# Fitting a Minibinder to an Ecp2 Effector Protein

A loop-borne tryptophan, with another nearby on a helix, marks this site on the Ecp2 effector protein domain-containing protein of the Colletotrichum acutatum species complex. All structures and binding outcomes here are computed, not measured.

Target: MHLSLSIVAALAATSAAFRIPEGATDGTYLAYYDESGNEVHVKDPNPITVAGLASTDTQARAVKRPGLSRARRSPAPSELFERAATVWCGCGNFLNSIDCDRVVQQIKNEINAAGGQSDVGAGLAWYKISGNVVAFLCGRGPGSGRISEASFAAGLSTITSACGYYVAGTIENGNLDIGYMNNDPSVWFCERARWSTKHEC

Starting 80-residue minibinder: MKELLEIISKYVTEEELKEFKEKYGIGALYYFVNFEAFDIAIELIKKYGFNPEDFSQKDIEEIMKEIKEKLLELVEEEEQ

In silico complex, binder last:
């Protein structure tokens, strides 16, 4: 009993979510938790090396069970944002427009260089730093999340429509959380534009 | 504690957590529980009549820590 509680307490001491490492420079990063629960960040990962960290299971098993998937699938007519894809707005957290446009274009370029689509495995966060702006794609799981240049752009356009131009935000879409924020190591990313509870500004 | 377990059951079951860990590994499970703990924390705050926007990220992280501990305990209970 005491040993079990000590083990649980140690595991629960991990960070709430990923944070930008102090002093992180511009570039592309991969974040994940290792088998010991340590938060690991790899700068400029070789695209091939990230394929080995998570299962390539692409089946929609998670859609049937956890994560309130019924609420996230499109119960409404399909021409809207199809399924209550949830947007979270960091209202008042404005992004430098030059840095933001640069990082967004860099991610689009990388997706295109990878053949027009990329997969983000469950538990992996792919993010890019350009100056004061960080853009991220986080594999919420349980299956991998697929992203294309078009779906990335559409997600950011939805954030802009809800939150305003150059406002930090996150959109949850299926197995992915995508968005952008200021480069601030004191807050975590992936989840809800850094803890936001607002869906519009 | 009874209200916390009731809310948790809306989001995940012990079987789902164990299946997730088995299929995707413990690291992915650590990441997954962060998302669930955040949603549960926000629901708890609202349930007690508070506005989540009045809470700092640090306050929410402290609430999430307790929730994550409970979620991970559900996975560890099988070890006896």
């Amino acid at each position: 009993m005491h040993l079990s509680l000590s083990i649980v307490a140690a595991l629960a001491a991990t960070s709430a979510a990923f944070r930008i490492p102090e002093g992180a420079t511009d570039g592309t990063y991969l974040a994940y938790y290792d088998e010991s629960g340590n938060e690991v960040h790899v700068k400029d990962p070789n695209p091939i090396t990230v394929a080995g960290l998570a299962s390539t299971d692409t089946q929609a098993r998670a859609v049937k069970r956890p994560g309130l998937s019924r609420a996230r699938r499109s119960p409404a007519p399909s021409e809207l944002f199809e399924r209550a894809a949830t947007v979270w707005c960091g209202c008042g957290n404005f992004l430098n427009s030059i840095d933001c446009d640069r990082v967004v274009q860099q991610i689009k370029n990388e997706i295109n260089a990878a053949g027009g689509q990329s997969d983000v495995g469950a538990g992996l966060a792919w993010y890019k730093i350009s100056g004061n702006v960080v853009a991220f794609l986080c594999g919420r799981g349980p299956g991998s999340g697929r992203i294309s240049e078009a779906s990335f752009a559409a997600g950011l356009s939805t954030i802009t429509s809800a939150c305003g131009y150059y406002v930090a935000g996150t959109i949850e879409n299926g197995n992915l959380d995508i968005g952008y924020m200021n480069n601030d190591p004191s807050v975590w990313f992936c989840e809800r534009a850094r803890w936001s509870t607002k869906h519009e500004c | 504690m009874k209200e916390l377990l009731e809310i948790i059951s809306k989001y995940v079951t012990e079987e789902e957590l164990k299946e997730f860990k088995e299929k995707y590994g413990i690291g992915a499970l650590y990441y997954f529980v962060n998302f669930e703990a955040f949603d549960i924390a926000i629901e708890l705050i609202k349930k007690y009549g508070f506005n989540p926007e009045d809470f700092s990220q640090k306050d929410i992280e402290e609430i999430m820590k307790e929730i994550k501990e409970k979620l991970l305990e559900l996975v560890e209970e099988e070890e006896q």

Each trial modifies the reference, the best design so far, and only improvements carry forward. Residues belong to the binder unless labelled as the target's.

## The central helix and its neighbor

Problem 1. Asn34 hydrogen-bonds to the target's Ala16 backbone, Glu61 engages target Arg19 and Trp188, and Glu69 grazes target Val8. Is p.Asn34Asp/p.Glu61Asp/p.Glu69Lys better, worse or tied?

Solution. Worse, by prediction, with no reliable bound structure. Added charge at 34 or shorter reach at 61 may disrupt polar contacts.

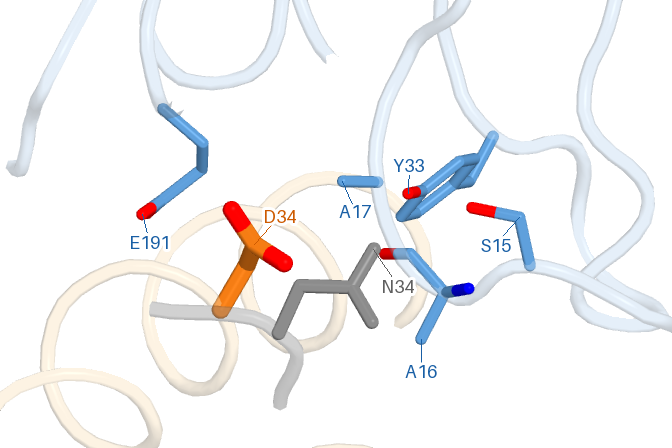
Replacement p.Asn34Asp near target Ala16, with the old side chain gray, the new orange and target residues blue. Only one of the repeated predictions is pictured each time, with dashes for its possible hydrogen bonds; the text follows the consensus of the predictions, so the two can differ.

Problem 2. Phe35 rests against target Arg140 and Cys190, Phe38 meets target Trp188 and Trp195, and Phe55 brushes the latter. True or false: p.Phe35Leu/p.Phe38Ala/p.Phe55Asp loosens binding.

Solution. True, predicted binding is weaker. The binder's placement is uncertain, but lost aromatic surface is a plausible cause.

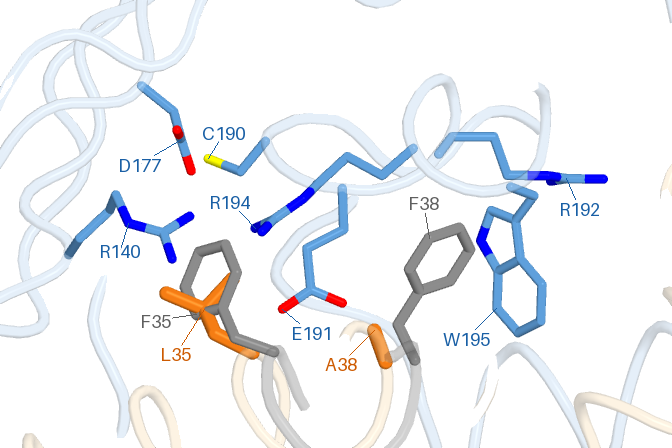
Replacements p.Phe35Leu/p.Phe38Ala near target Arg140 and Trp195.

Problem 3. Ile26 touches target Glu35, while Gln57 hydrogen-bonds to the target backbone at Ser186, and Lys68 at Thr14 and Ser15. How does p.Ile26Tyr/p.Gln57Tyr/p.Lys68Thr change predicted affinity?

Solution. It falls, and no clear complex emerges, perhaps because those backbone bonds are lost.

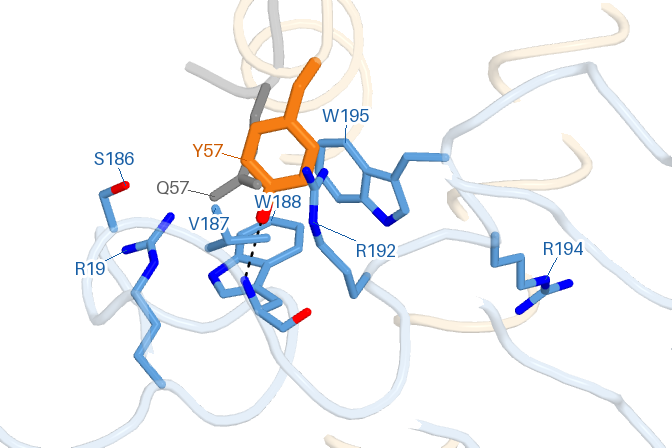
Replacement p.Gln57Tyr beside target Ser186 and Trp188.

Problem 4. The same two backbone-binding residues change in p.Gln57Glu/p.Lys68Gln. Should it bind worse?

Solution. Yes, it is predicted to trail the reference, with its placement unresolved. Glutamate cannot donate glutamine's hydrogen bond, which may contribute.

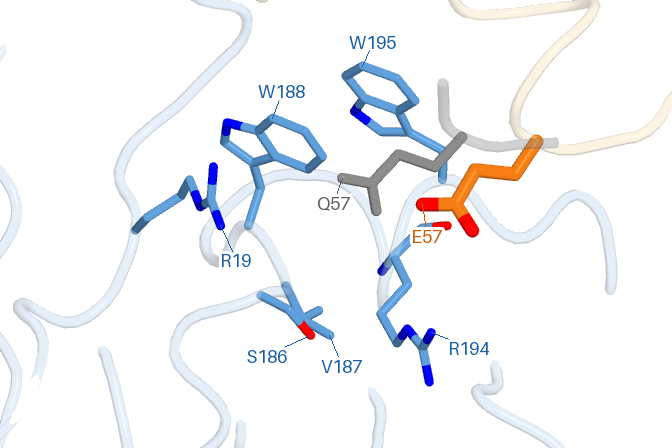
Replacement p.Gln57Glu beside target Ser186 and Trp188.

Problem 5. Phe35 lies against target Arg140, Cys190 and Glu191, whereas Glu36 and Glu78 lack lasting contacts. Is p.Phe35Arg/p.Glu36Gln/p.Glu78Asp an upgrade?

Solution. Yes, a predicted upgrade, and the new reference. The binder shifts, and Arg35 forms salt bridges with target Glu172, Asp177 and Glu191, possibly outweighing repulsion from target Arg140.

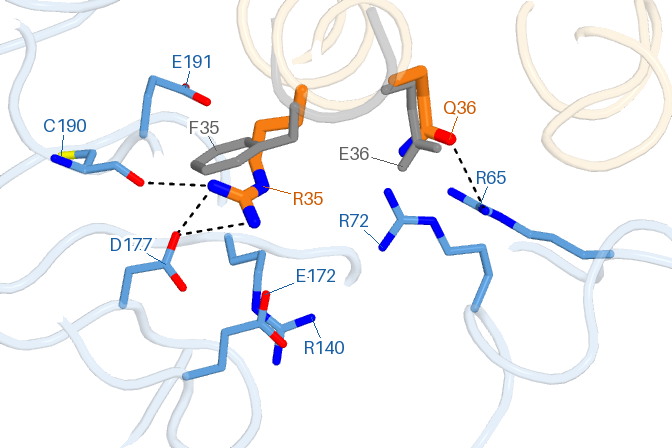
Replacements p.Phe35Arg/p.Glu36Gln near target Arg140, Asp177 and Glu191.

## From the rim to the aromatic patch

Problem 6. Lys23 skims target Arg61, and Glu76 has no stable target partner. Does p.Lys23Thr/p.Glu76Lys weaken the interaction?

Solution. No, the modelled interaction tightens, and both replacements stay. The binder moves, but neither new residue makes a persistent contact, leaving the gain unexplained.

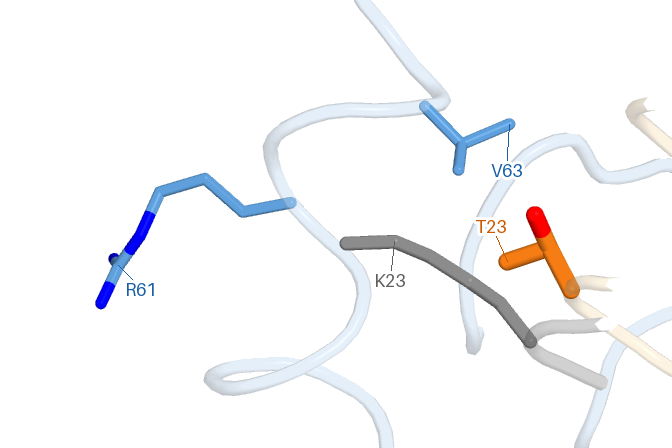
Replacement p.Lys23Thr near target Arg61 and Val63.

Problem 7. Tyr30 contacts target Leu11 and Tyr33 and bonds to the target's Glu35 backbone; Lys68 bonds to target Leu11 and Thr14. Is p.Tyr30Met/p.Lys68Phe better, worse or tied?

Solution. Far worse, as computed, with no dependable complex. Neither new side chain can donate those hydrogen bonds, a likely cost.

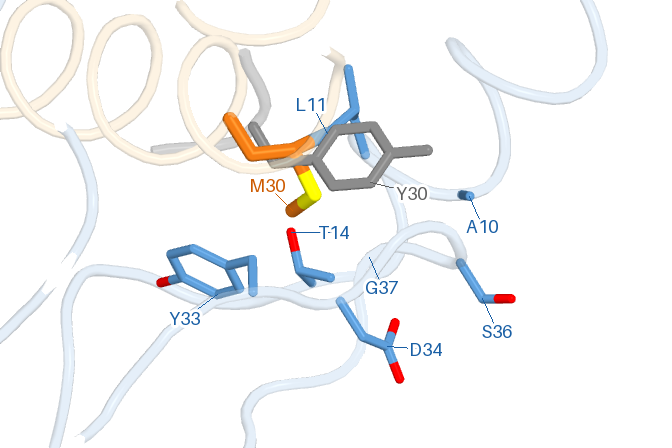
Replacement p.Tyr30Met near target Leu11 and Tyr33.

Problem 8. Tyr31 touches target Phe18, Tyr33, Gly123 and Arg140; Arg35 pairs with target Asp177 and Glu191, close to target Arg140 and Arg194. True or false: p.Tyr31Ala/p.Arg35Phe loosens binding.

Solution. False; predicted binding is far tighter, and this becomes the reference. After a shift, Ala31 still touches target Phe18, Tyr33 and Gly123, Phe35 meets target Phe18, Arg140 and Cys190, and Asp39 gains a salt bridge to target Arg140. Phe35 misses target Phe18 in the starting design, so alanine may make room for the ring, though no trial isolates that effect.

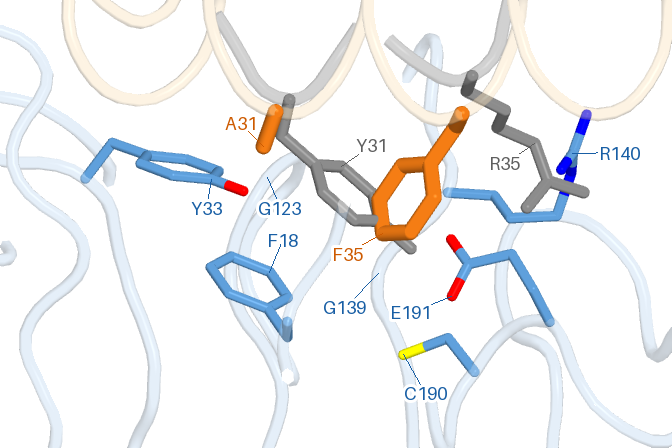
Replacements p.Tyr31Ala/p.Arg35Phe near target Phe18, Tyr33 and Arg140.

## Around the target's arginines

Problem 9. Lys10 grazes target Arg73, Asp39 pairs with target Arg140 and Arg194, and Glu53 with target Lys198. How does p.Lys10Arg/p.Asp39Pro/p.Glu53Arg change predicted affinity?

Solution. It falls sharply, leaving no trustworthy arrangement. Losing both acids probably hurts, and proline may distort the helix.

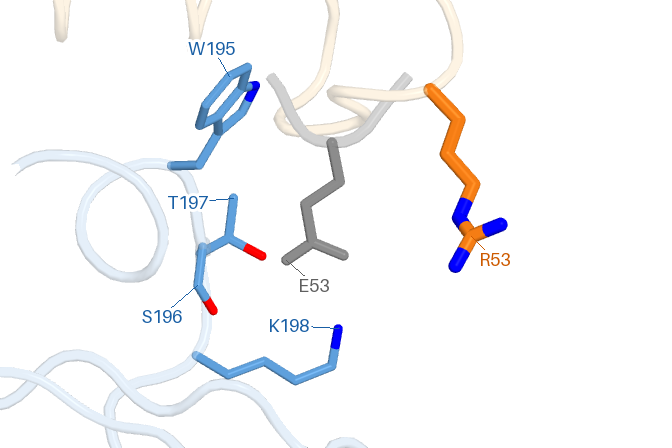
Replacement p.Glu53Arg, overlaid on the reference's pose, near target Ser196 and Lys198.

Problem 10. Asp39 holds those two target arginines, while Ile42 just reaches target Trp195. Should p.Asp39Leu/p.Ile42Asp bind worse?

Solution. Yes, far worse in the model. The binder shifts, with Leu39 only brushing target Glu172 and Asp42 target Trp88. The relocated acid apparently cannot replace the lost salt bridges.

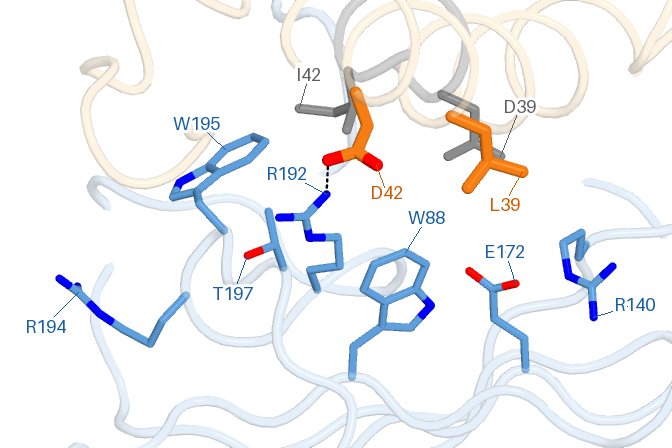
Replacements p.Asp39Leu/p.Ile42Asp near target Trp88, Arg140 and Arg194.

Problem 11. Lys10 and Ala28 lightly touch target Arg73 and Ala122 respectively; Phe35 nestles against target Phe18. Is p.Lys10Glu/p.Ala28Ile/p.Phe35Tyr an upgrade?

Solution. No, a predicted downgrade. Ile28 presses on target Ala122 and Tyr35 reaches target Glu191, but positions 31 and 35 both lose target Phe18. Extra bulk may spoil the close fit.

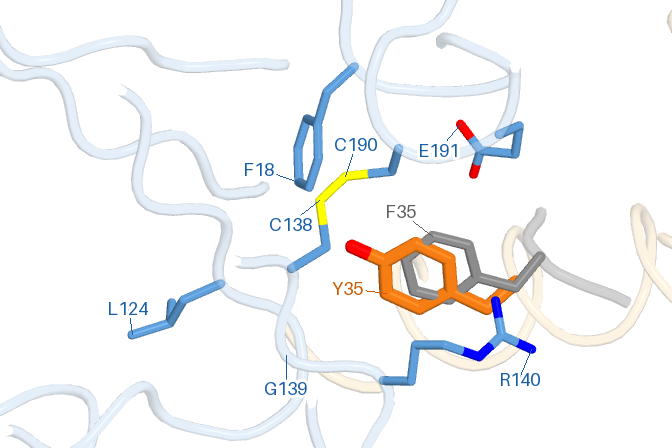
Replacement p.Phe35Tyr near target Phe18, Cys190 and Glu191.

Problem 12. Phe32 covers target Gly141 and Pro142, Asp39 bridges target Arg140 and Arg194, and Glu79 lacks a regular contact. Does p.Phe32Gln/p.Asp39Lys/p.Glu79His weaken the interaction?

Solution. Yes, the computed interaction weakens greatly. In the shifted complex, Gln32 bonds to the target's Arg140 backbone, while Lys39 and His79 find no lasting partner. Charge reversal and lost ring packing may both contribute.

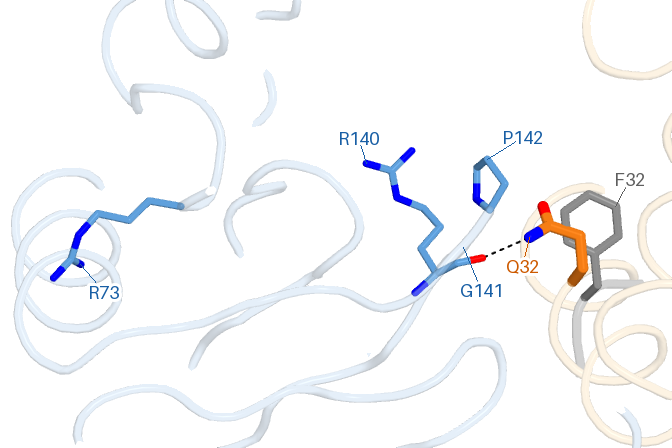
Replacement p.Phe32Gln beside target Arg140, Gly141 and Pro142.

## The flanking loops and the core

Problem 13. Phe32 sits on target Gly141 and Pro142; Gln57 bonds to the target backbone at Ser186 and Trp188. Is p.Phe32Leu/p.Gln57Tyr better, worse or tied?

Solution. Far worse, by prediction. The binder moves, and Leu32 meets target Leu68 instead. Tyr57 still touches target Trp188 and Trp195 but loses the backbone bonds, suggesting that packing alone is insufficient.

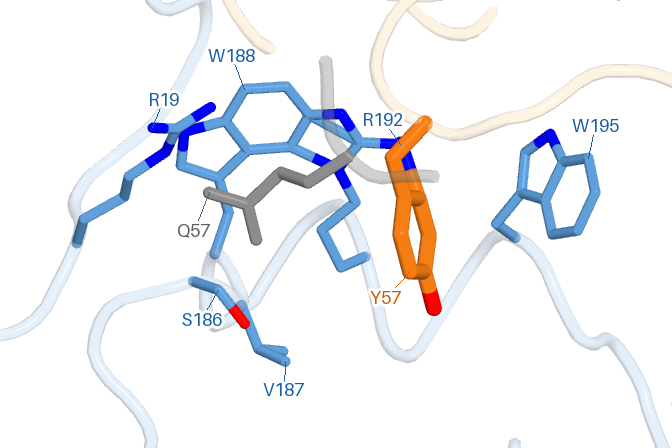
Replacement p.Gln57Tyr near target Ser186, Trp188 and Trp195.

Problem 14. Val12 skims target Arg73, Asn34 hydrogen-bonds to target Ser15 and Tyr33, and Glu53 engages target Ser196 through Lys198. True or false: p.Val12Phe/p.Asn34Phe/p.Glu53Lys loosens binding.

Solution. True, predicted binding is much weaker, with no settled placement. Phe34 cannot supply asparagine's hydrogen bonds, and Lys53 may repel target Lys198.

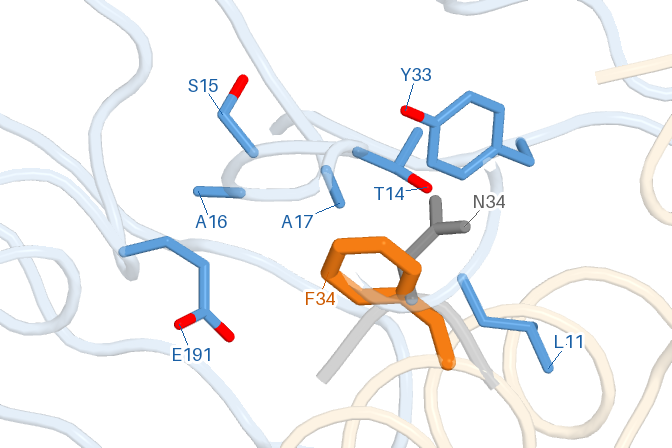
Replacement p.Asn34Phe near target Ser15, Ala16 and Tyr33.

Problem 15. Tyr11 has no consistent contact, while Glu16 touches target Ser69 and Arg73 and bonds to the target's Arg70 backbone. How does p.Tyr11Trp/p.Glu16Asn change predicted affinity?

Solution. It drops steeply. Trp11 reaches target Arg72, but Asn16 merely grazes target Gly67. A shorter, neutral residue may suit this basic stretch poorly.

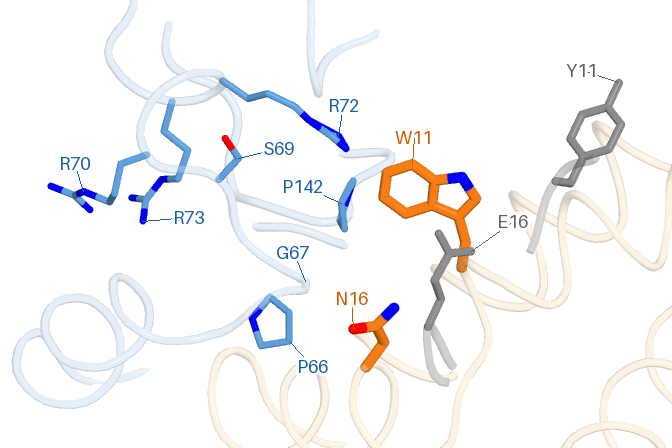
Replacements p.Tyr11Trp/p.Glu16Asn near target Arg70, Arg72 and Arg73.

Problem 16. Tyr24 leans on target Arg61 and Ala122, and Phe38 on target Trp188, Glu191, Arg194 and Trp195. Should p.Tyr24Met/p.Phe38Tyr bind worse?

Solution. Yes, it is expected to bind far worse, and its contacts are undetermined. The lost ring at 24 or a crowded hydroxyl at 38 could be responsible.

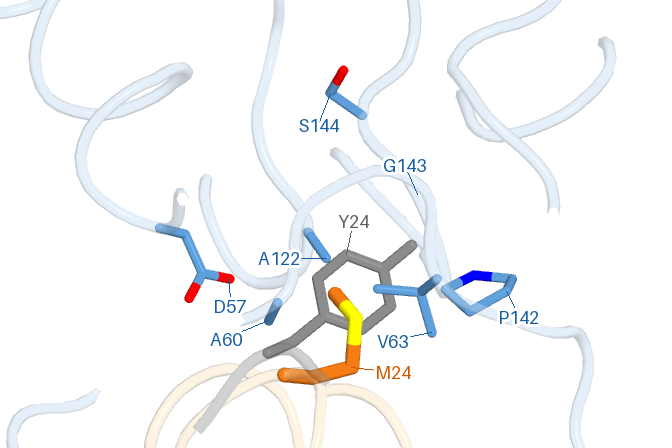
Replacement p.Tyr24Met near target Ala122 and Pro142.

Problem 17. Glu22 brushes target Arg61, and Phe35 fits against target Phe18, Arg140 and Cys190. Does p.Glu22Arg/p.Phe35Ile weaken the interaction?

Solution. Yes, the modelled interaction is far weaker. The binder shifts, Arg22 holds no contact, and Ile35 retains only target Arg140. A branched chain probably cannot span the ring's footprint.

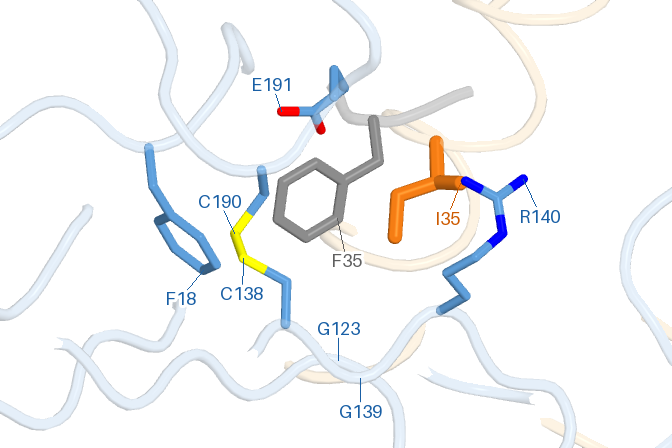
Replacement p.Phe35Ile near target Phe18, Arg140 and Cys190.

## The whole interface

The best design comes from trial 8 and is predicted to bind far better than the start. It carries p.Lys23Thr/p.Tyr31Ala/p.Glu36Gln/p.Glu76Lys/p.Glu78Asp, with phenylalanine back at 35.

Final sequence: MKELLEIISKYVTEEELKEFKETYGIGALYAFVNFQAFDIAIELIKKYGFNPEDFSQKDIEEIMKEIKEKLLELVKEDEQ

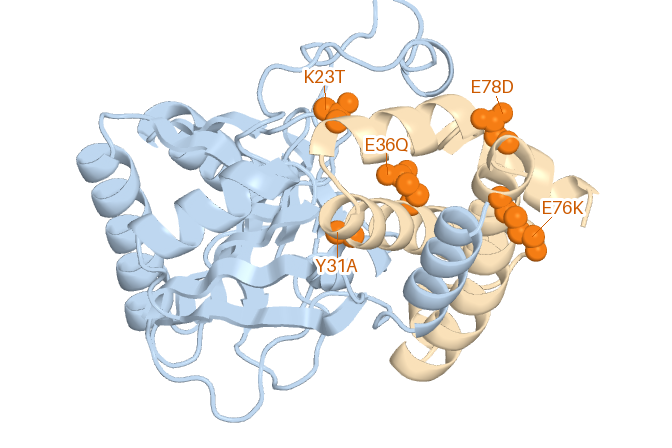
The final complex, with the target pale blue, the binder pale orange and side chains that differ from the start as orange spheres.

Because replacements come in groups, preferences at single positions remain inferences. The predictions favor a central helix with small Ala31 and aromatic Phe35 against target Phe18, Phe32 over target Pro142, Tyr30 beside target Tyr33, and Phe38 against target Trp188 and Trp195. Nonpolar Ile60 and Met64 add packing on target Trp188.

Around that core, they favor acids facing basic regions: Asp39 at target Arg140 and Arg194, Glu53 at target Lys198, and Glu16 near target Arg73. The amides Asn34 and Gln57 supply hydrogen bonds to the target backbone. The predictions argue against removing these acids or amides, adding bulk at 31, or exchanging the core phenylalanines in this arrangement, even for similar side chains.